The target was the putative polysaccharide deacetylase Cda1 from Schizosaccharomyces pombe.

Target sequence: MYETRDLTGNAGKPVDTNPWPNNSKIAVSFVVNYEEGGERSLLYEDEGFETFLTEAGLMPFPNRPVRERSIESCFEYGSRCGFWRILNLFKKHKVPFTCWAIGQAVEKNPVVVGAMEEAGCEVGSHSHRWINYEGVPPETEYEHIKKSVQAIQKASPSNSAPRSWYTGRASLNTRKLVCQVYKDLGLPQPFDSDEYNDDYPYWVADPLASKPGAEDDKGLLIVPYTLEVNDMKYAVAPGFCNSDDFYTYARDAFDVLYEEGLEGAPKMMTIGLHCRLTGRPGRFRGLQKLMEHITSKEGVWVATREQIAQAWSAKHPYKA

Starting nanobody, numbered sequentially along the chain: QVQLVESGGGMVQPGGSLRLSCAASGFTFSDYAMSWVRRAPGKGPEWVSVISSGGGWTRYADSVKGRFTISRDNAKNTLYLQMNSLKPEDTALYYCARSDNTKYRGTSGMSYHFDYWGQGTQVTVSS

This is the structural model for those sequences.
Amino acid sequence: MYETRDLTGNAGKPVDTNPWPNNSKIAVSFVVNYEEGGERSLLYEDEGFETFLTEAGLMPFPNRPVRERSIESCFEYGSRCGFWRILNLFKKHKVPFTCWAIGQAVEKNPVVVGAMEEAGCEVGSHSHRWINYEGVPPETEYEHIKKSVQAIQKASPSNSAPRSWYTGRASLNTRKLVCQVYKDLGLPQPFDSDEYNDDYPYWVADPLASKPGAEDDKGLLIVPYTLEVNDMKYAVAPGFCNSDDFYTYARDAFDVLYEEGLEGAPKMMTIGLHCRLTGRPGRFRGLQKLMEHITSKEGVWVATREQIAQAWSAKHPYKA
Amino acid sequence: QVQLVESGGGMVQPGGSLRLSCAASGFTFSDYAMSWVRRAPGKGPEWVSVISSGGGWTRYADSVKGRFTISRDNAKNTLYLQMNSLKPEDTALYYCARSDNTKYRGTSGMSYHFDYWGQGTQVTVSS
Repeated sequence: MYETRDLTGNAGKPVDTNPWPNNSKIAVSFVVNYEEGGERSLLYEDEGFETFLTEAGLMPFPNRPVRERSIESCFEYGSRCGFWRILNLFKKHKVPFTCWAIGQAVEKNPVVVGAMEEAGCEVGSHSHRWINYEGVPPETEYEHIKKSVQAIQKASPSNSAPRSWYTGRASLNTRKLVCQVYKDLGLPQPFDSDEYNDDYPYWVADPLASKPGAEDDKGLLIVPYTLEVNDMKYAVAPGFCNSDDFYTYARDAFDVLYEEGLEGAPKMMTIGLHCRLTGRPGRFRGLQKLMEHITSKEGVWVATREQIAQAWSAKHPYKA
Repeated sequence: QVQLVESGGGMVQPGGSLRLSCAASGFTFSDYAMSWVRRAPGKGPEWVSVISSGGGWTRYADSVKGRFTISRDNAKNTLYLQMNSLKPEDTALYYCARSDNTKYRGTSGMSYHFDYWGQGTQVTVSS
């Protein structure tokens, strides 16, 4: 897998059938990353403390084999305050998001799953730990994938397993391992978001098929994610200095795709959020402005990734 | 109490076959990845193969690839190793081992930690 790259995609051609309901001009996926409690810490027998995607991670701290409570405290804001502030905004506007939930984070705070389900949001999986899976043995990654699915399902009042998958810092084995875990658990194959490369969902060959195009090739639907329209840019360079930077960038990306939809090329857009980043009041203003902008437009479908995947698959089924 | 009991060892000629079994009890077998580990006379333990808790993912040491097949039956709490095309260098005491493969520690955490082992079953390959 990954022995070749698909640099062509649709070659700039719009799809010939609009899959979005009510002839919508754009499908918008808000994604909330719930990672708090899954990050690196000596408390979890990791070799060091977490240094990624906090305000404290921008300080010149040497990474050492100790706990760093300031960084842990920044994560705790996300689970204690930021998650709830973001959830309440989506409830106010009566639109859903998809959550990338870290399995260990869910185990340590399971109430968030029920709260999201009650609000009509989708709970997907972000694997078990918030770590880089490149270099992790495949058998260990398998058990992490399985544990994340089971943790989310156990915390779910409806006993629902996640239908949408995103690893983020994946290995070359991740896609096949995810599919294998779901097969071994007797679950439907998930929708895979470990790509950043298109404004449409698209099909790839089933990683578990004997070979691409064989009778056993049922396909795998890719629903691309984003590192671009993503509040991680508050914490990485080149980044957002304030909430208006986030709002303006995300608004402009939405407006371009919306205009393309009006011209006959209705696409999808993803907006990535982190509880501990946009959940801070100063940053939260940018999300409020963006939500008002998006919900003020006609022909906009704000949907979960499962909904987008289902709408796409109904109009553009896999052909082996 | 966790128990792992190997069986199926014996004496076989080069090119022959054996099937090892490991009966597991005292824990939820389907929650754990399982391994076969062997110890040749005068040598330390050598990892042979691993199978995921669900059975759908396997790995093998280079020395046994294509000749050995690991499998499990979670309904019977049993681990298996089918050994074909046996060589004299496969002569060893073969152990069924359990590990917690959910723990990982950067580069220093690449090795496996087996928390429970069986008594072993002897495999001898000679003419």

All structures and binding outcomes here were predicted by computer, not measured.

## Mutant 1: N101Y

For predicted binding, the CDR3 substitution N101Y was inconsequential. Tyrosine kept the asparagine's backbone hydrogen bond to target T140 and added packing against target E139. Contacts elsewhere were both gained and lost, and the losses, including the salt bridge from binder K103 to target E45, may have offset the gains. The starting design remained the incumbent, the best design so far.

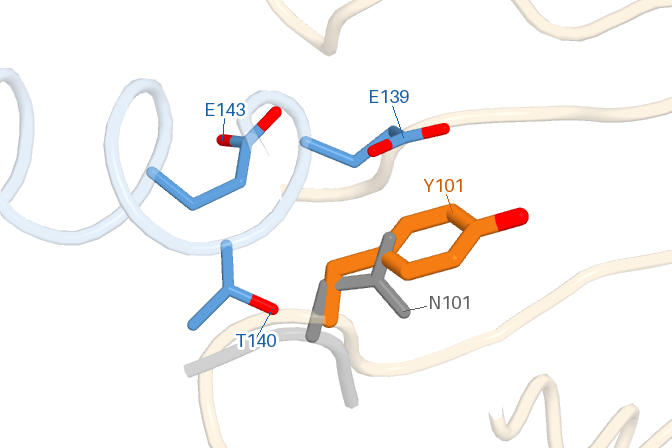
N101Y, with the old side chain in gray, the new one in orange, and target E139, T140 and E143 in blue. The close-ups each come from a single predicted structure, whose polar contacts are dashed; a bond that most other predictions lack is treated as absent in the text.

## Mutant 2: V50W

Under V50W, in CDR2, the computed affinity hardly moved. Valine had rested against target E139, and the much larger tryptophan found no further partner. Extra bulk alone apparently offered little here, and the substitution was dropped.

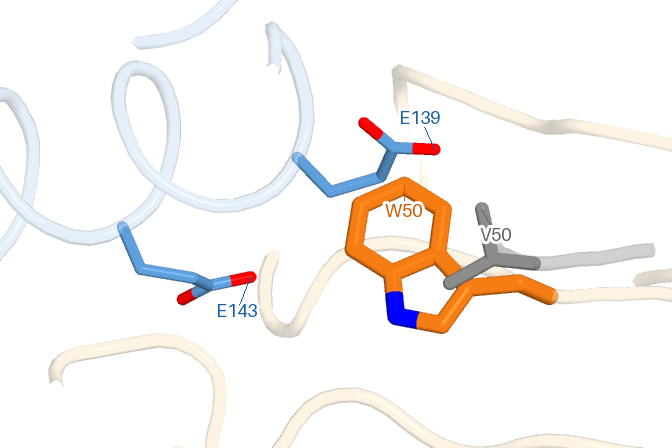
V50W beside target E139 and E143.

## Mutant 3: V50H

In the model, V50H rendered the binder far less sticky toward the target. The complex could no longer be placed reliably, so no contacts explained the loss. A small polar ring may have been a poor replacement for valine's hydrocarbon surface against target E139.

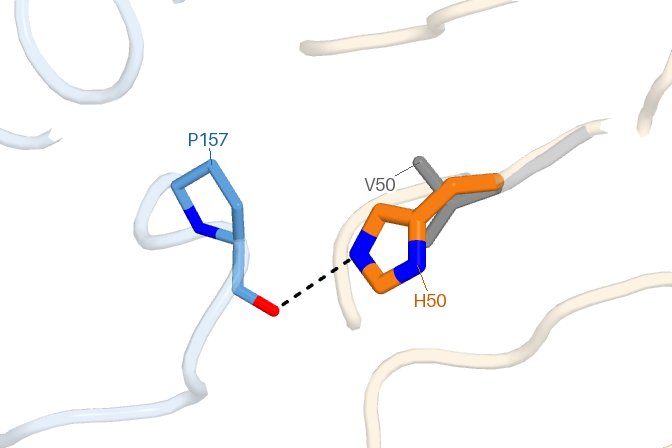
V50H with target P157, the old binder superimposed on the new pose.

## Mutant 4: V50Y

With V50Y, the binder was expected to bind far more tightly, and this mutant became the incumbent. Tyrosine lay against target E139, as valine had, while binder Y104 lost contact with target P137, so the contacts alone did not explain the gain. The phenol ring perhaps filled the space better than valine or histidine, in a shape that fitted better than tryptophan.

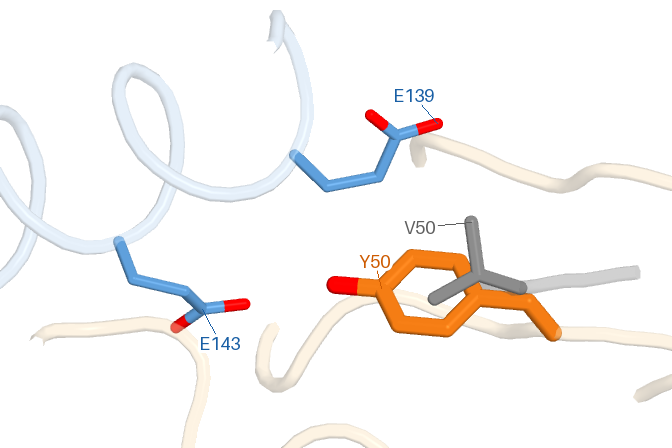
V50Y beside target E139 and E143.

## Mutant 5: N101W

Engineered into the incumbent, which now carried Y50, N101W left predicted binding about the same. Tryptophan retained the backbone hydrogen bond to target T140 and spread across target P137, E139 and T140. Burying polar target groups under so large a ring may have cost as much as the packing returned. The substitution was not kept.

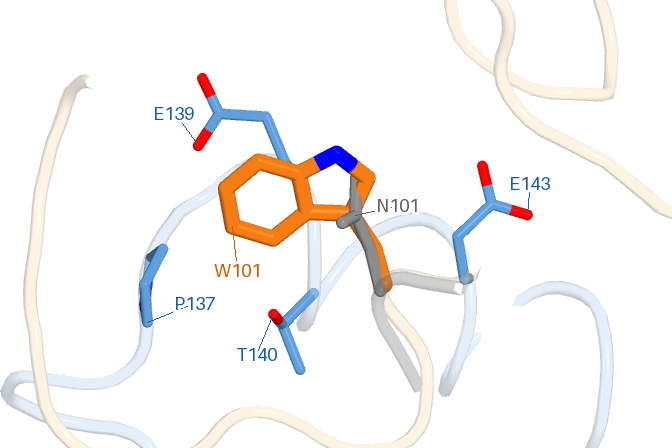
N101W among target P137, E139, T140 and E143.

## Mutant 6: N101Q

N101Q, applied to the incumbent, yielded a far looser binder in the prediction. Glutamine is only one methylene longer than asparagine, and the original hydrogen bond to target T140 was a backbone contact, yet no dependable binding mode emerged. The cause was unclear, but chemical similarity had offered no protection.

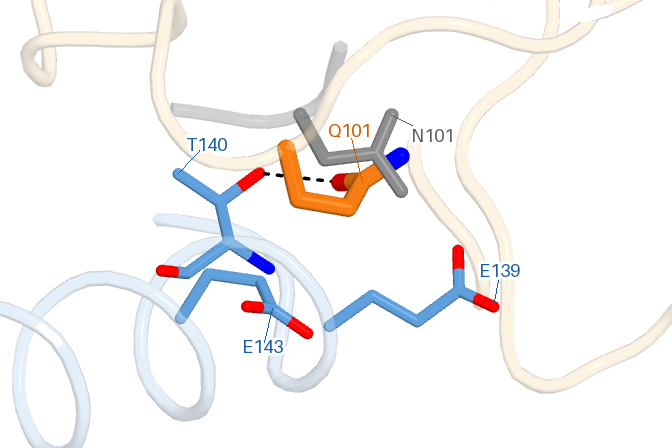
N101Q with target E139, T140 and E143.

## Mutant 7: N101F

For modelled binding, N101F was beneficial, and V50Y/N101F became the incumbent. Phenylalanine preserved the backbone hydrogen bond to target T140 and added packing on target E139. A plain nonpolar ring plausibly suited the methylene groups of that glutamate without tryptophan's bulk. Tyrosine had made the same contacts to no advantage, but before Y50 was present, so its hydroxyl was not necessarily the reason.

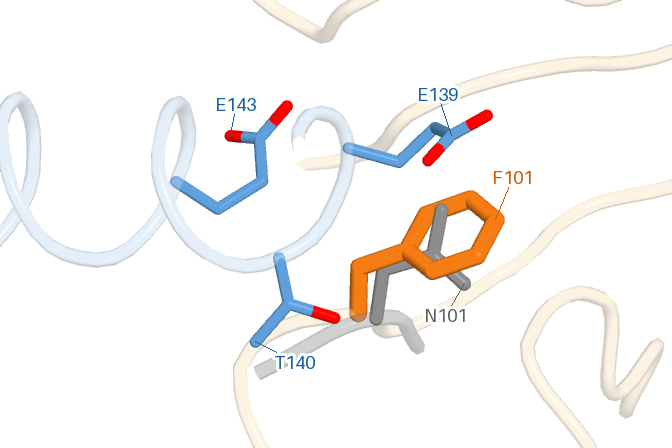
N101F beside target E139, T140 and E143.

## Mutant 8: M110L

Under M110L, in CDR3, the predicted affinity stayed about level. Methionine had made no lasting contact with the target, whereas leucine reached target P137 and E139. This aliphatic contact was apparently too modest to matter, and the incumbent kept M110.

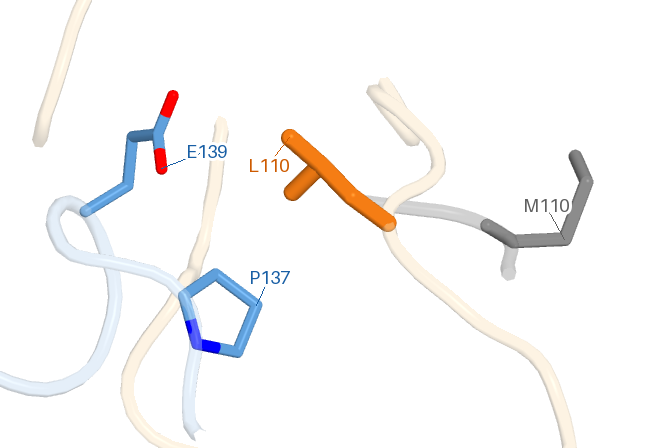
M110L with target P137 and E139, the old binder superimposed on the new pose.

## Mutant 9: W57D

W57D, in CDR2, made the modelled binder less sticky toward the target. Tryptophan had spanned target P138, Y142, K176, L177 and Q180, but aspartate touched only Y142. New contacts elsewhere, including a hydrogen bond from binder S52 to target Y142, did not compensate. A short, charged side chain seemed ill suited to covering this broad patch of rings and aliphatic carbon.

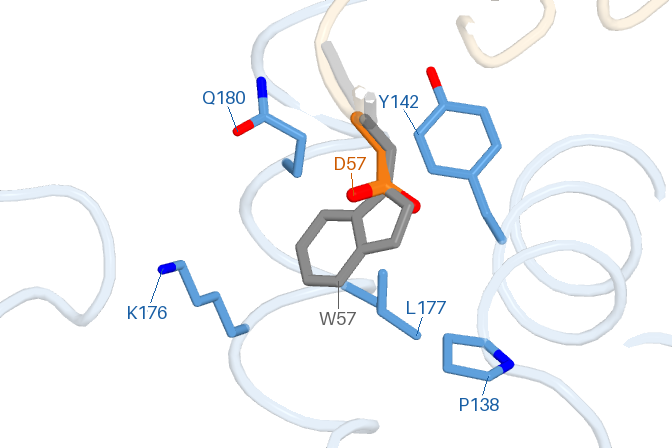
W57D facing target P138, Y142, K176, L177 and Q180.

## Mutant 10: M110F

With M110F, the binder was expected to bind more tightly, and the incumbent became V50Y/N101F/M110F. Unlike methionine, phenylalanine settled against target P137 and E139, and binder Y104 also gained contact with target I131. Leucine had reached the same two residues without benefit, which suggested that the ring's size or flatness mattered. Aromatic faces often stack well on proline.

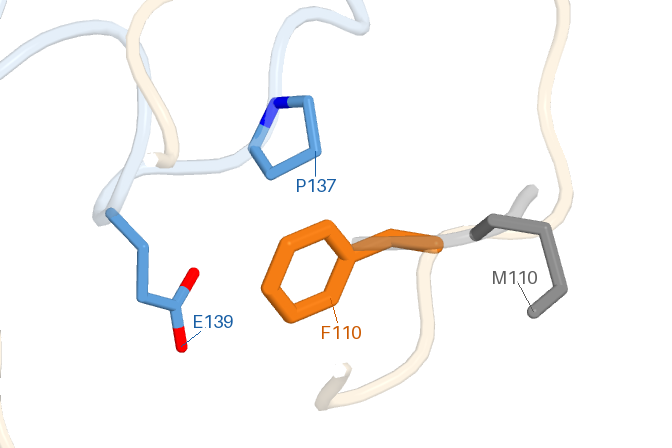
M110F beside target P137 and E139.

## Mutant 11: G56L

Introduced into the incumbent's CDR2, G56L greatly loosened predicted binding. Glycine had formed a backbone hydrogen bond to target D184, and with leucine the model found no convincing arrangement of the complex. The added side chain may have crowded the target or disfavored a loop conformation readily open only to glycine.

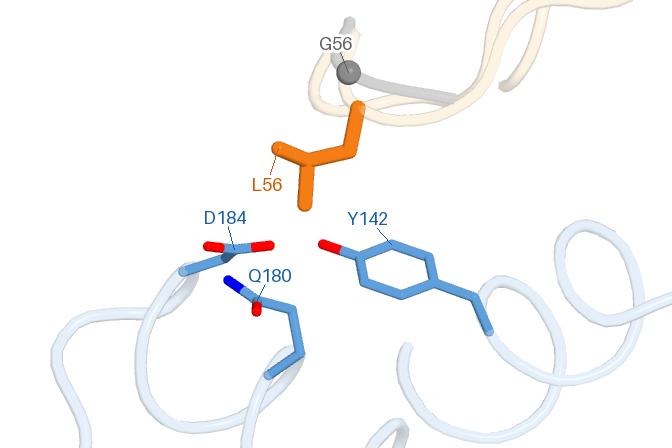
G56L with target Y142, Q180 and D184, the old binder superimposed on the new pose.

## Mutant 12: W57I

W57I yielded a binder computed to be looser than the incumbent. Isoleucine held on to target Y142, L177 and Q180 but gave up P138 and K176. Binder R59 gained a salt bridge to target E139, while binder K103 lost its bridge to target E45. Together with W57D, this implied that the position needed the breadth of the indole, and that hydrophobicity alone was insufficient.

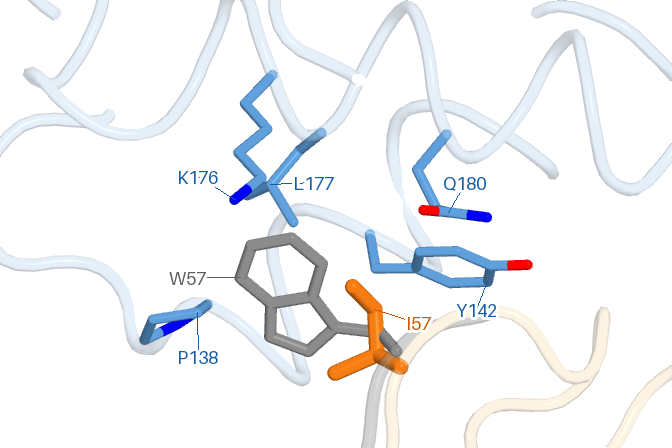
W57I facing target P138, Y142, K176, L177 and Q180.

## Mutant 13: S53A

For predicted binding, the CDR2 substitution S53A was very harmful. Serine had hydrogen-bonded to target E143 and K146, besides making a backbone bond to E143, and the alanine mutant could not be positioned with confidence. A hydroxyl can both donate to a carboxylate and accept from a lysine, so removing it probably eliminated a polar anchor.

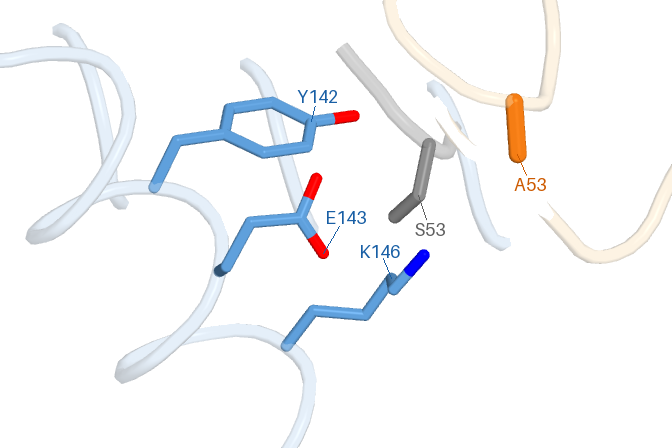
S53A with target Y142, E143 and K146.

## Mutant 14: Y50H

Under Y50H, the computed affinity moved downward, and the incumbent stood. Histidine still touched target E139, but binder F101 lost both its packing on that residue and its backbone hydrogen bond to target T140. Gains elsewhere, such as a salt bridge from binder R59 to target E139, did not make up the difference. Y50 may therefore have helped to seat CDR3. Histidine had now fared poorly here in two backgrounds.

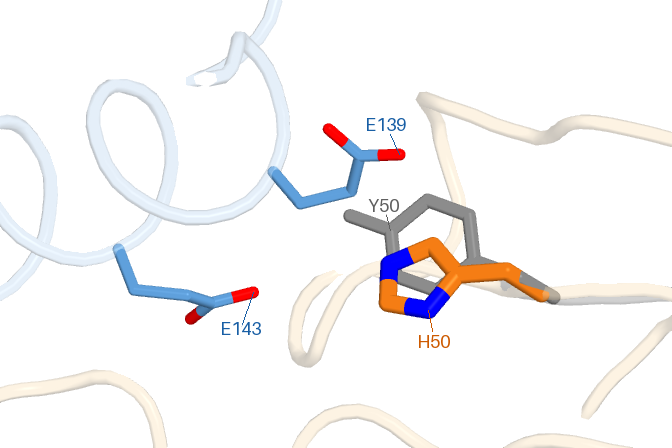
Y50H beside target E139 and E143.

## The final design

The best design was V50Y/N101F/M110F, which was predicted to bind far more tightly than the starting nanobody, through a confidently modelled interface.

Final sequence: QVQLVESGGGMVQPGGSLRLSCAASGFTFSDYAMSWVRRAPGKGPEWVSYISSGGGWTRYADSVKGRFTISRDNAKNTLYLQMNSLKPEDTALYYCARSDFTKYRGTSGFSYHFDYWGQGTQVTVSS

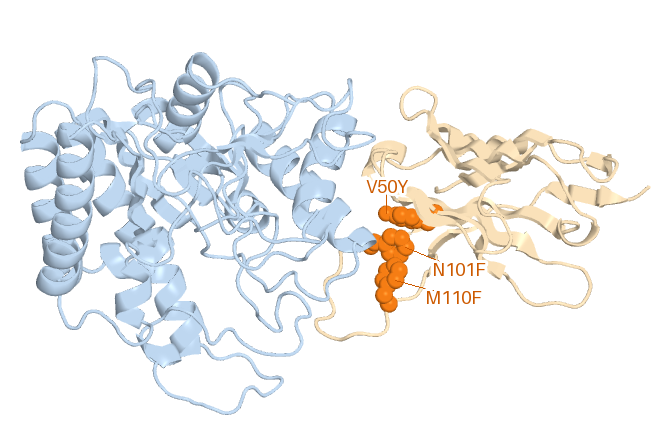
The final complex, with the target in pale blue, the binder in pale orange and the V50Y/N101F/M110F side chains as orange spheres.

The predictions favored aromatic side chains gathered around target P137, E139 and T140: tyrosine at binder position 50, which gave the largest gain, and phenylalanine at 101 and 110. All three packed on target E139, which binder Y112 also hydrogen-bonded. The particular side chain appeared to matter more than size or added contact, since tryptophan at 50 or 101 and leucine at 110 brought no advantage.

The predictions also favored keeping three features of CDR2: a serine hydroxyl at 53 for target E143 and K146, a glycine at 56 beside target D184, and a broad tryptophan at 57 over the patch around target Y142 and L177. Binder K103 and T107 met the acidic target loop at E45 and E47, although neither was tested by substitution. The choices to avoid in the binder were histidine at 50, alanine at 53, leucine at 56, aspartate or isoleucine at 57, and glutamine at 101.